Designing an antibody against the CBM6 domain of a Piromyces mannanase

A tryptophan on a target loop, contacted by both antibody chains, is the landmark of this site. The target is the CBM6 domain of mannan endo-1,4-beta-mannosidase A from Piromyces sp., and the binder is an antibody Fv. All structures and outcomes here are model predictions, untested by experiment.

Target: VYYEAEDGKLNGITVFKELSGFSGKGYVGRFENPGNSVTVTVDAPATGMYDLSIIYCANMGQKINSLTVNDQSVGDITFTENTKFETKDVGAVYLNKGKNTIGLVSSWGWMWVDAFVIN

Starting antibody: VH: QVQLQQSGPRLVRPSQTLSLTCAISGDSSIGSPYAWNWIRQSPSRGLEWLGYTYLASNPYNDYAVSVKSRITVNPDTSRNQFTLQLNSVTPEDTALYYCARAHTNGPLEYWGQGTLVTVSS VL: QSALTQPASVSGSPGQSITISCTGTSSNFGEFYLVSWYQQHPDKAPKVLLYYENRRPSGVSSRFSGSKSGNTASLTISGLQAEDQADYHCSSVAISDKHVFGGGTKLTVL

Predicted starting complex, target first:
């Protein structure tokens, strides 16, 4: 299930459309300042582990930003340098039945985020 | 505000290791979301970026190609400082050394006062 | 040999405008490389004057402006003042957050 980043809650970032290969209405960035973030609301049918992927572009070098689940940091994610939107497989996240939040918070930012994908 | 205070020896013999320390004070800490850089300046080469450390869960480091084989930059969270170690120095490493803070892809925002290091016998 | 090319010196009289150029290559100054300018007075550390091509930090006079076109960036200082006499360094933030610098330009205010 796709959760478009541009439909999320944005803090200090905006929607862009200049790069090709995004889904939906655009993508978000640039995460220029520490603490800039995007947060999406994810609806889980059952409590348990879900596979998370992030569709991203890091065309200004490798980036390292913090993943949050239900507003708590769960670790740093390394986004290898690339030139096109690609899928980063993050791994499993624990979600409660019903609504959860999943976010990315800038630490070593300056990247583009298209979507969060939950399976 | 943020202040960077440098310390370390000013004379180093050839083949030894140059070690410098940069202490961070004010509204910033080594564990914050910034890179902590070393730069040097000489009359012949001007400003030359050497490398940085960015402390996430583990240090993420990057270094200039020209010194990559000899340089280490280490964070020290307990003392709120970071260090430069440059191994196997030669007289060509004589320079004014600066530490500086930068955001990712951003400018070198705050600079230390500079430490002139002479490498000679 | 600096990765970025700047003139070694420029001069101007009080009240005049001057421009300092900074030229790189597509591999260190292309579309996604961000340019900064640093001002350095004698015996002082460099200070950010402009970043991201034309943004001014708080406290920097609007007399300083910047631009970038292709592989060339420009720093323009309008209304020259004696205090502008200093060295000016351009830099780019290369891929992987590495910094490269120009050779520096000495500005003399006559």
């Amino acid at each position: 299930v796709y959760y478009e980043a541009e439909d999320g809650k944005l803090n200090g970032i905006t929607v862009f459309k200049e790069l090709s290969g995004f889904s939906g209405k655009g993508y978000v960035g640039r995460f220029e300042n520490p603490g800039n973030s995007v947060t999406v609301t994810v609806d889980a049918p059952a409590t348990g582990m879900y596979d998370l992927s992030i569709i991203y572009c890091a065309n200004m070098g490798q980036k390292i930003n913090s993943l949050t689940v239900n507003d708590q940091s769960v670790g740093d994610i390394t986004f290898t340098e690339n030139t096109k939107f690609e899928t980063k497989d993050v791994g499993a996240v624990y979600l409660n039945k019903g609504k959860n939040t999943i976010g990315l918070v800038s630490s070593w930012g300056w990247m583009w985020v298209d979507a969060f994908v939950i399976n | 505000q943020v202040q960077l205070q440098q310390s370390g020896p000013r004379l180093v013999r050839p083949s030894q290791t140059l070690s410098l320390t940069c202490a961070i004070s004010g509204d910033s800490s080594i564990g914050s979301p910034y890179a902590w850089n070393w730069i040097r300046q000489s009359p012949s080469r001007g400003l030359e970026w050497l490398g940085y450390t960015y402390l996430a869960s583990n240090p993420y480091n990057d270094y200039a190609v020209s010194v990559k084989s000899r340089i280490t930059v280490n964070p020290d969270t307990s003392r709120n400082q970071f260090t430069l170690q440059l191994n196997s120095v030669t007289p060509e490493d004589t320079a004014l050394y600066y530490c500086a803070r930068a955001h990712t892809n951003g400018p070198l925002e705050y600079w230390g006062q500079g430490t002139l290091v002479t490498v000679s016998s | 040999q600096s990765a970025l090319t700047q003139p070694a010196s420029v001069s101007g009289s009080p009240g005049q405008s001057i421009t300092i150029s900074c030229t790189g290559t597509s591999s260190n100054f292309g579309e996604f490389y961000l340019v900064s300018w640093y001002q350095q007075h004698p015996d002082k550390a460099p200070k950010v004057l402009l970043y991201y091509e034309n943004r001014r930090p708080s406290g920097v006079s609007s007399r300083f402006s910047g631009s970038k076109s292709g592989n060339t960036a420009s720093l323009t200082i309008s209304g020259l003042q004696a205090e502008d006499q200093a060295d000016y360094h351009c830099s780019s933030v290369a891929i992987s957050d590495k910094h490269v610098f120009g050779g520096g330009t000495k500005l003399t205010v006559l």

Numbering runs sequentially along each chain. The landmark is target W108, accompanied by W110, nonpolar P34, M60 and I64, and charged E32, K63 and D76. Each variant is built on the current lead and compared with it, beginning with the starting antibody.

1. Q: In CDR-H3, heavy-chain H103 hydrogen-bonds to the target's E32 backbone and rests against N33 and P34. Heavy-chain T104 hydrogen-bonds to target K63 and lies along W108 to W110, while light-chain I95 grazes target G61 and E81. After heavy-chain H103Y and T104D with light-chain I95S, how well does this antibody bind? A: Probably about as well as before, so the lead stays. The tyrosine reaches target S106 and G109, and the aspartate forms a salt bridge with target K63. Light-chain D97 loses its own bridge to that lysine, so gains and losses may cancel.

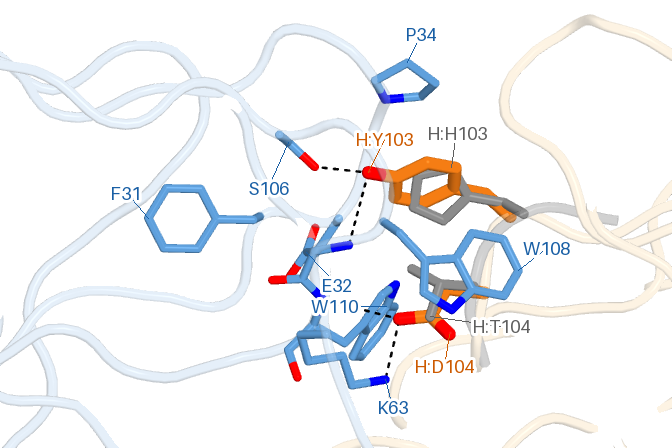
Heavy-chain H103Y and T104D, with old side chains gray and new ones orange, beside target E32, K63, S106 and W110 in blue. Each close-up shows one of several predicted models, with close polar atoms joined by dashes; the text counts only contacts that most of the models share.

2. Q: Light-chain S96, in CDR-L3, only brushes target M60, G61 and E81. Will the target be bound less tightly after light-chain S96G with heavy-chain H103Y and T104D? A: No, about equally tightly, by prediction, and nothing is kept. The glycine backbone hydrogen-bonds to target E81, and the aspartate again pairs with target K63. Packing lost elsewhere against target M60, I64 and W110 may offset these additions.

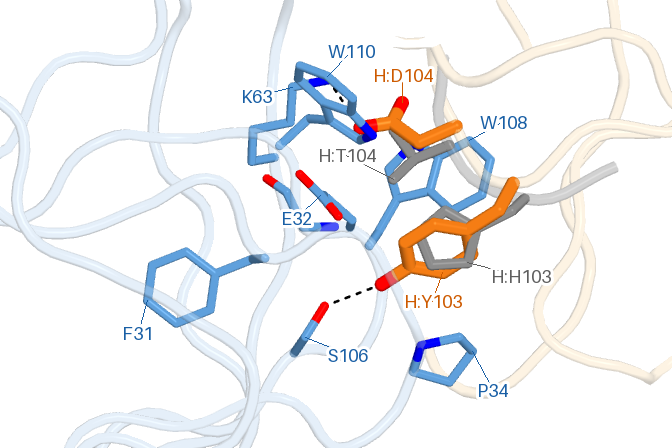
Heavy-chain H103Y and T104D near target K63, S106, W108 and G109.

3. Q: Light-chain L34, in CDR-L1, sits against target M60 and W110. Does a variant pairing light-chain L34I with heavy-chain H103Y outperform the current lead at binding? A: No, it is predicted to underperform and is set aside. The antibody cannot be placed reliably on the target, so contacts offer no explanation.

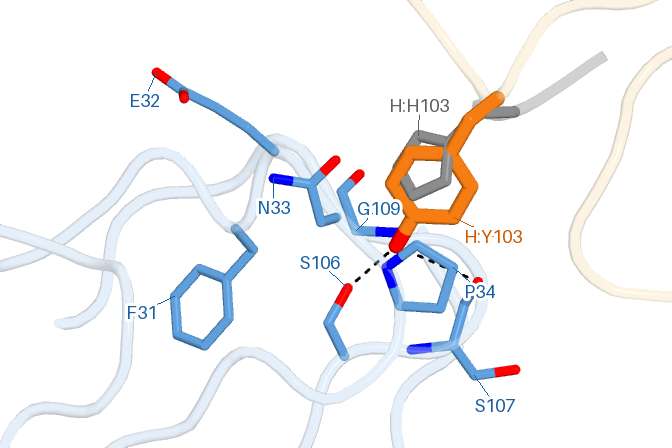
Heavy-chain H103Y with target E32, N33, P34 and S106.

4. Q: Heavy-chain Y54, in CDR-H2, leans on target I64, S107 and W108. Could you say whether heavy-chain Y54F and H103Y with light-chain S96G are likely to hurt the interaction? A: No, they should actually help, and this variant becomes the current lead. The phenylalanine keeps the same packing without a hydroxyl. The new tyrosine lies along target E32 to P34 and hydrogen-bonds to S106 and the F31 backbone. Its longer reach plausibly suits this hollow, but H103Y also appears in variants that bring no gain, so credit belongs to the combination.

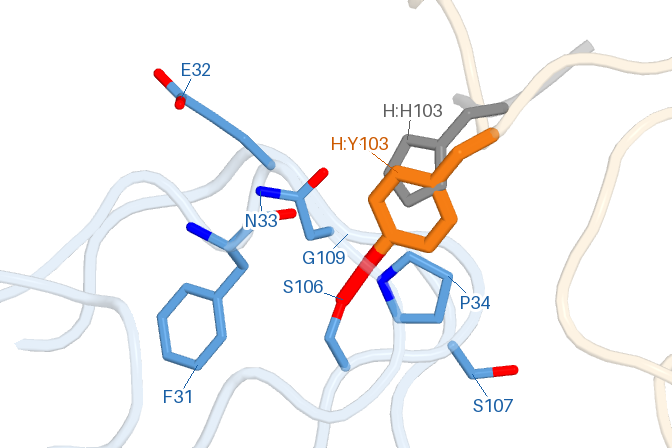
Heavy-chain H103Y with target F31, E32, P34 and S106.

5. Q: Heavy-chain Y60 touches target I64 and W108, light-chain F32 touches target N59, M60 and W110, and light-chain L34 meets target W110. After heavy-chain Y60H with light-chain F32Y and L34I, how well does the antibody bind? A: Probably less well than before, so the lead stands. No dependable arrangement of the complex emerges. Disturbing several packing residues together may be costly, but the cause is unresolved.

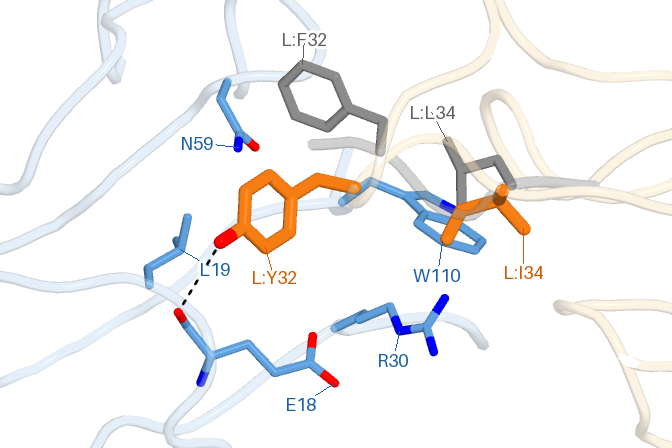
Light-chain F32Y and L34I, with the old antibody laid onto the new pose, near target L19, R30, N59 and W110.

6. Q: Heavy-chain A56 skims target I64 and D76, and light-chain Y52, in CDR-L2, rests on target E32. Will the target be bound less tightly after heavy-chain A56L and light-chain Y52K? A: No, the modelled binding is about equally tight, and neither is kept. The leucine meets target S107, while the lysine touches target W110 and forms a salt bridge with E32. Heavy-chain Y52 and F54 lose packing, perhaps cancelling the benefit of matched charges.

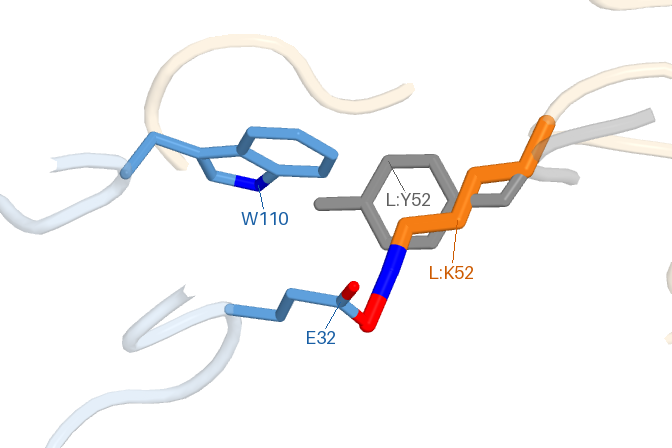
Light-chain Y52K beside target E32 and W110.

7. Q: Heavy-chain P33, in CDR-H1, nestles against target P34 and S107, while heavy-chain Y103 spans target F31 to P34 and S106. Does the heavy-chain P33M and Y103N variant outperform the current lead? A: No, it is expected to underperform slightly and is dropped. Methionine keeps the proline's partners, but asparagine makes only a hydrogen bond to the target's E32 backbone. Losing the ring's broad contact may explain the small decline.

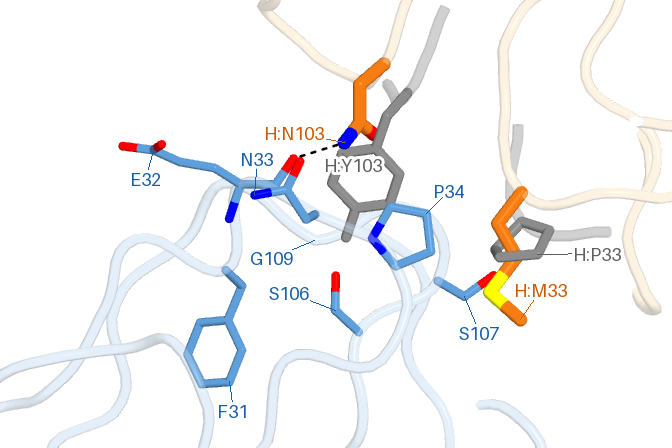
Heavy-chain Y103N and P33M near target E32, P34, S106 and S107.

8. Q: Heavy-chain A102 has no steady target contact, heavy-chain N105 grazes target M60, K63, W108 and W110, and light-chain L34 rests on target W110. Are heavy-chain A102H and N105G with light-chain L34I likely to hurt the interaction? A: No, they are predicted to help, and all three enter the current lead. The isoleucine contacts both target M60 and W110, while the histidine brushes W108 and the glycine W110. Heavy-chain Y103 gains hydrogen bonds to the target's S107 and G109 backbone, and heavy-chain T104 to target K63, although some CDR-H2 packing goes. Glycine may let CDR-H3 settle closer, but its effect is not isolated.

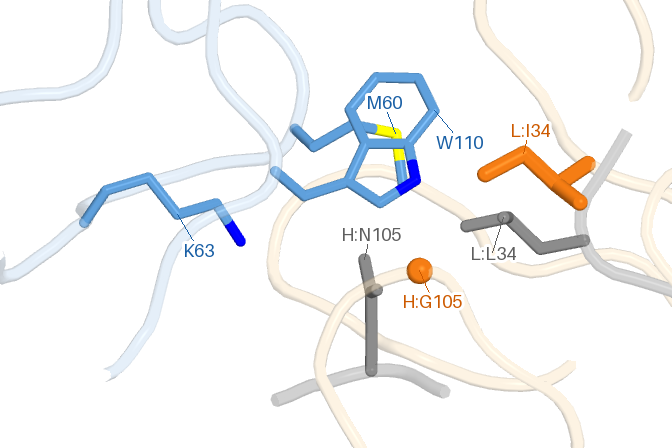
Light-chain L34I and heavy-chain N105G with target M60, K63 and W110.

9. Q: Heavy-chain F54 touches target W108, and heavy-chain T104 hydrogen-bonds to target K63 while fitting against W108, G109 and W110. After heavy-chain F54M and T104L, how well does the antibody bind? A: Probably far less well, so the lead is unchanged. The modelled complex is too uncertain to read. Leucine's side chain cannot hydrogen-bond to a lysine, and methionine offers a tryptophan no aromatic ring, so either could contribute.

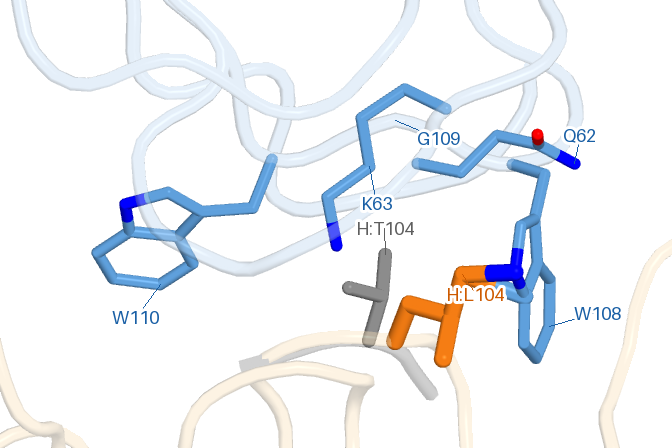
Heavy-chain T104L among target K63, W108, G109 and W110.

10. Q: Light-chain A94 and I95 lightly touch target M60, the latter also N59, G61 and E81, and heavy-chain T104 still holds target K63. Will the target be bound less tightly after heavy-chain T104D with light-chain A94E and I95S? A: Yes, slightly less tightly in the prediction, and none is kept. The aspartate pairs with target K63 and bonds to the G109 and W110 backbone, while the serine bonds to target E81. Heavy-chain Y103 loses its bond to target G109, suggesting that the neighbours compete.

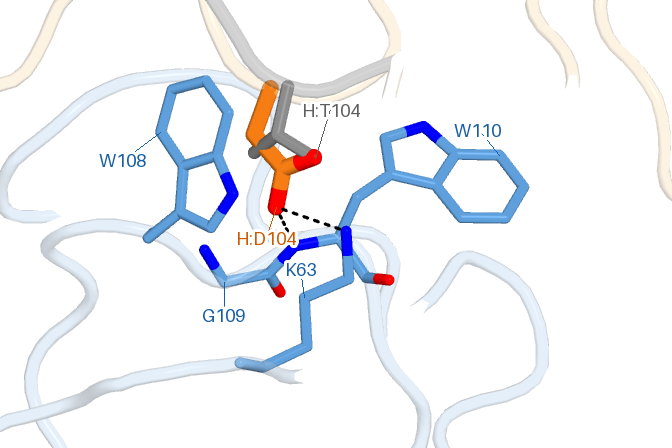
Heavy-chain T104D with target K63, W108, G109 and W110.

11. Q: Heavy-chain A56, Y60 and G106 make no steady target contact in the current lead. Does a variant with heavy-chain A56V, Y60H and G106N outperform it? A: No, they are predicted to perform alike, so the lead stays. The asparagine hydrogen-bonds to the target's E32 backbone, the valine skims target I64 and S107, and the histidine finds no lasting partner. These positions may be too peripheral here to matter much.

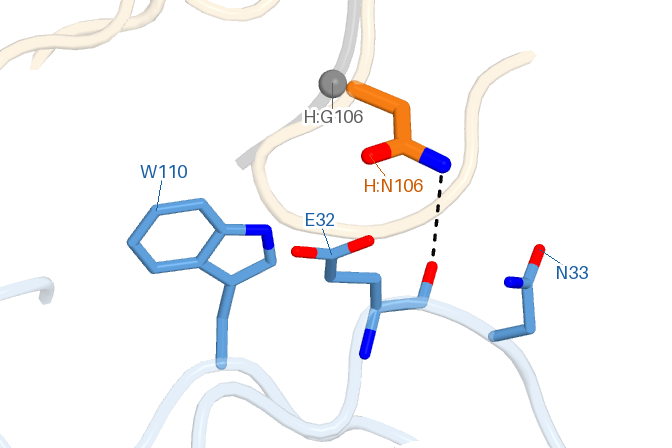
Heavy-chain G106N near target E32, N33 and W110.

12. Q: Heavy-chain P33 lies against target P34 and S107, heavy-chain T104 against the target's tryptophan loop, and light-chain F32 against target N59. Would you expect heavy-chain P33S and T104D with light-chain F32Y to hurt the interaction? A: Yes, they likely hurt it badly and are discarded. The serine lacks the target P34 contact, and the tyrosine shifts to target L19 and W112. The aspartate makes its salt bridge, but heavy-chain Y103 loses its bonds to the target's S107 and G109 backbone. Several disturbances may add up.

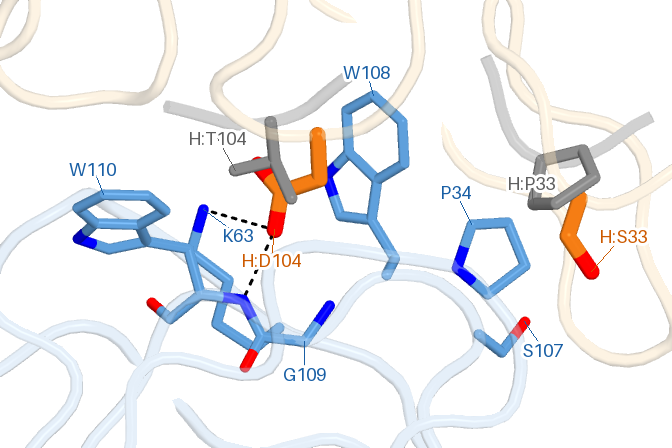
Heavy-chain T104D and P33S with target P34, K63, S107 and W108.

13. Q: Heavy-chain N58, in CDR-H2, touches target I64 and hydrogen-bonds to T78. After heavy-chain N58R and T104D with light-chain I95S, how well does the antibody bind? A: Probably less well than before, and the lead holds. The aspartate and serine repeat their contacts from variant 10, but the arginine finds no steady partner. The larger decline here hints that arginine is too long for this spot, although the two variants also differ at light-chain position 94.

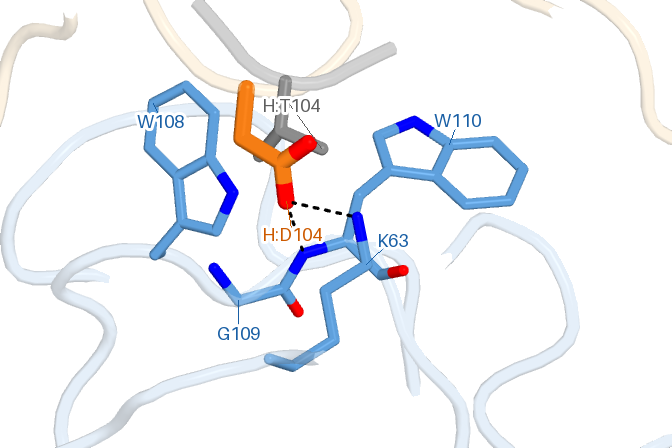
Heavy-chain T104D beside target K63, W108 and W110.

14. Q: Light-chain Y33 has no steady target contact, and light-chain A94 just reaches target M60. Will the target be bound less tightly after light-chain Y33E and A94E? A: No, more tightly, according to the prediction, and both join the current lead. Neither glutamate gains a contact, though heavy-chain H102 now settles against target W108. The contacts do not really explain the improvement, which may be indirect.

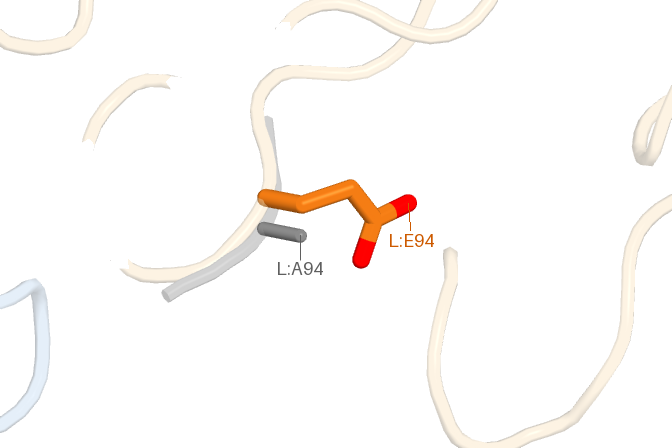
Light-chain A94E, with no target residue close enough to be drawn.

15. Q: Heavy-chain G105 grazes target M60 and W110. Light-chain F32 now rests on target W110 and bonds through its backbone to target R30. Does the heavy-chain G105V and light-chain F32Y variant outperform the current lead? A: No, it is computed to underperform and is dropped. Valine presses against target M60 and W110, but the tyrosine has no steady contact. Heavy-chain T104 lets go of target K63, and heavy-chain H102 of target W108. Added bulk may displace CDR-H3, though F32Y could equally be responsible.

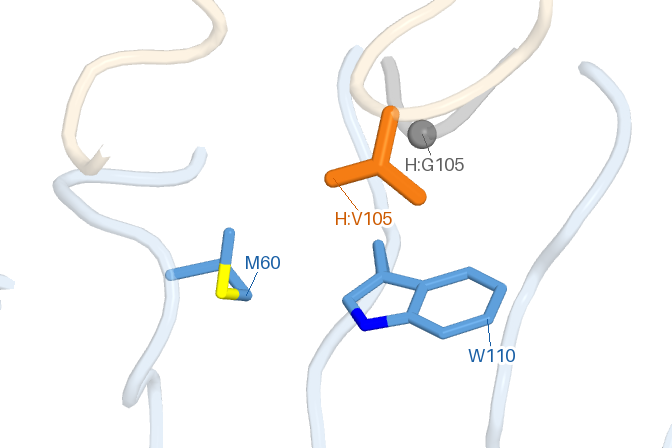
Heavy-chain G105V beside target M60 and W110.

16. Q: Heavy-chain P33 touches target P34 and S107, heavy-chain N58 bonds to target T78, and light-chain G96 bonds backbone to backbone with target M60. Are heavy-chain P33S and N58R with light-chain G96S likely to hurt the interaction? A: Yes, a large loss is predicted, and none is kept. Heavy-chain S33 retains both partners and adds a hydrogen bond to target S107, but the bonds to target T78 and M60 vanish. Proline's rigidity and glycine's freedom may support loop shapes that serine holds less well.

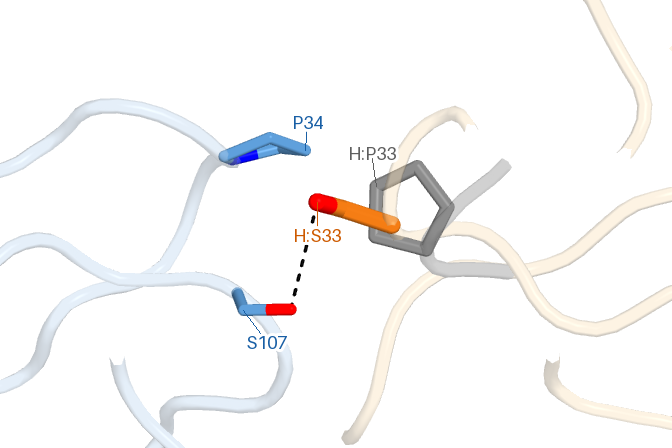
Heavy-chain P33S beside target P34 and S107.

The best design overall is variant 14. It carries heavy-chain Y54F, A102H, H103Y and N105G with light-chain Y33E, L34I, A94E and S96G. It is predicted to bind far better than the starting antibody, with moderate confidence in the modelled interface.

Final antibody: VH: QVQLQQSGPRLVRPSQTLSLTCAISGDSSIGSPYAWNWIRQSPSRGLEWLGYTFLASNPYNDYAVSVKSRITVNPDTSRNQFTLQLNSVTPEDTALYYCARHYTGGPLEYWGQGTLVTVSS VL: QSALTQPASVSGSPGQSITISCTGTSSNFGEFEIVSWYQQHPDKAPKVLLYYENRRPSGVSSRFSGSKSGNTASLTISGLQAEDQADYHCSSVEIGDKHVFGGGTKLTVL

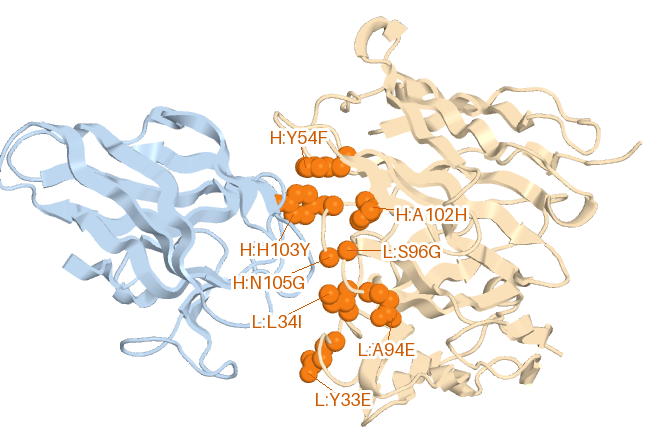
The whole final complex, with the target pale blue, the antibody pale orange and side chains that differ from the start as orange spheres.

What does this target want from a binder? Because the replacements come in groups, preferences at single positions are inferences. The predictions favor a CDR-H3 fitted to the target's tryptophan loop. That means a heavy-chain tyrosine at 103 to cover target E32 to P34 and hydrogen-bond around S106, and a small, polar threonine at 104 to meet target K63, W108 and W110. Heavy-chain H102 adds a ring against target W108, and heavy-chain G105 leaves room.

Around that core, they favor nonpolar packing: heavy-chain P33 on target P34, heavy-chain F54 on target I64 and W108, light-chain F32 on target W110, and light-chain I34 on target M60 and W110. Short, polar heavy-chain S57 and N58 serve target D76 and T78, and the light-chain G96 backbone meets target M60. Light-chain R55 and D97 supply opposite charges for target E32 and K63.

The predictions disfavor every variant containing heavy-chain P33S, N58R, G105V or F54M with T104L, and every one containing light-chain F32Y. Heavy-chain T104D always forms its salt bridge yet never appears in an improved variant, so on this site a new contact should be weighed against those its neighbours lose.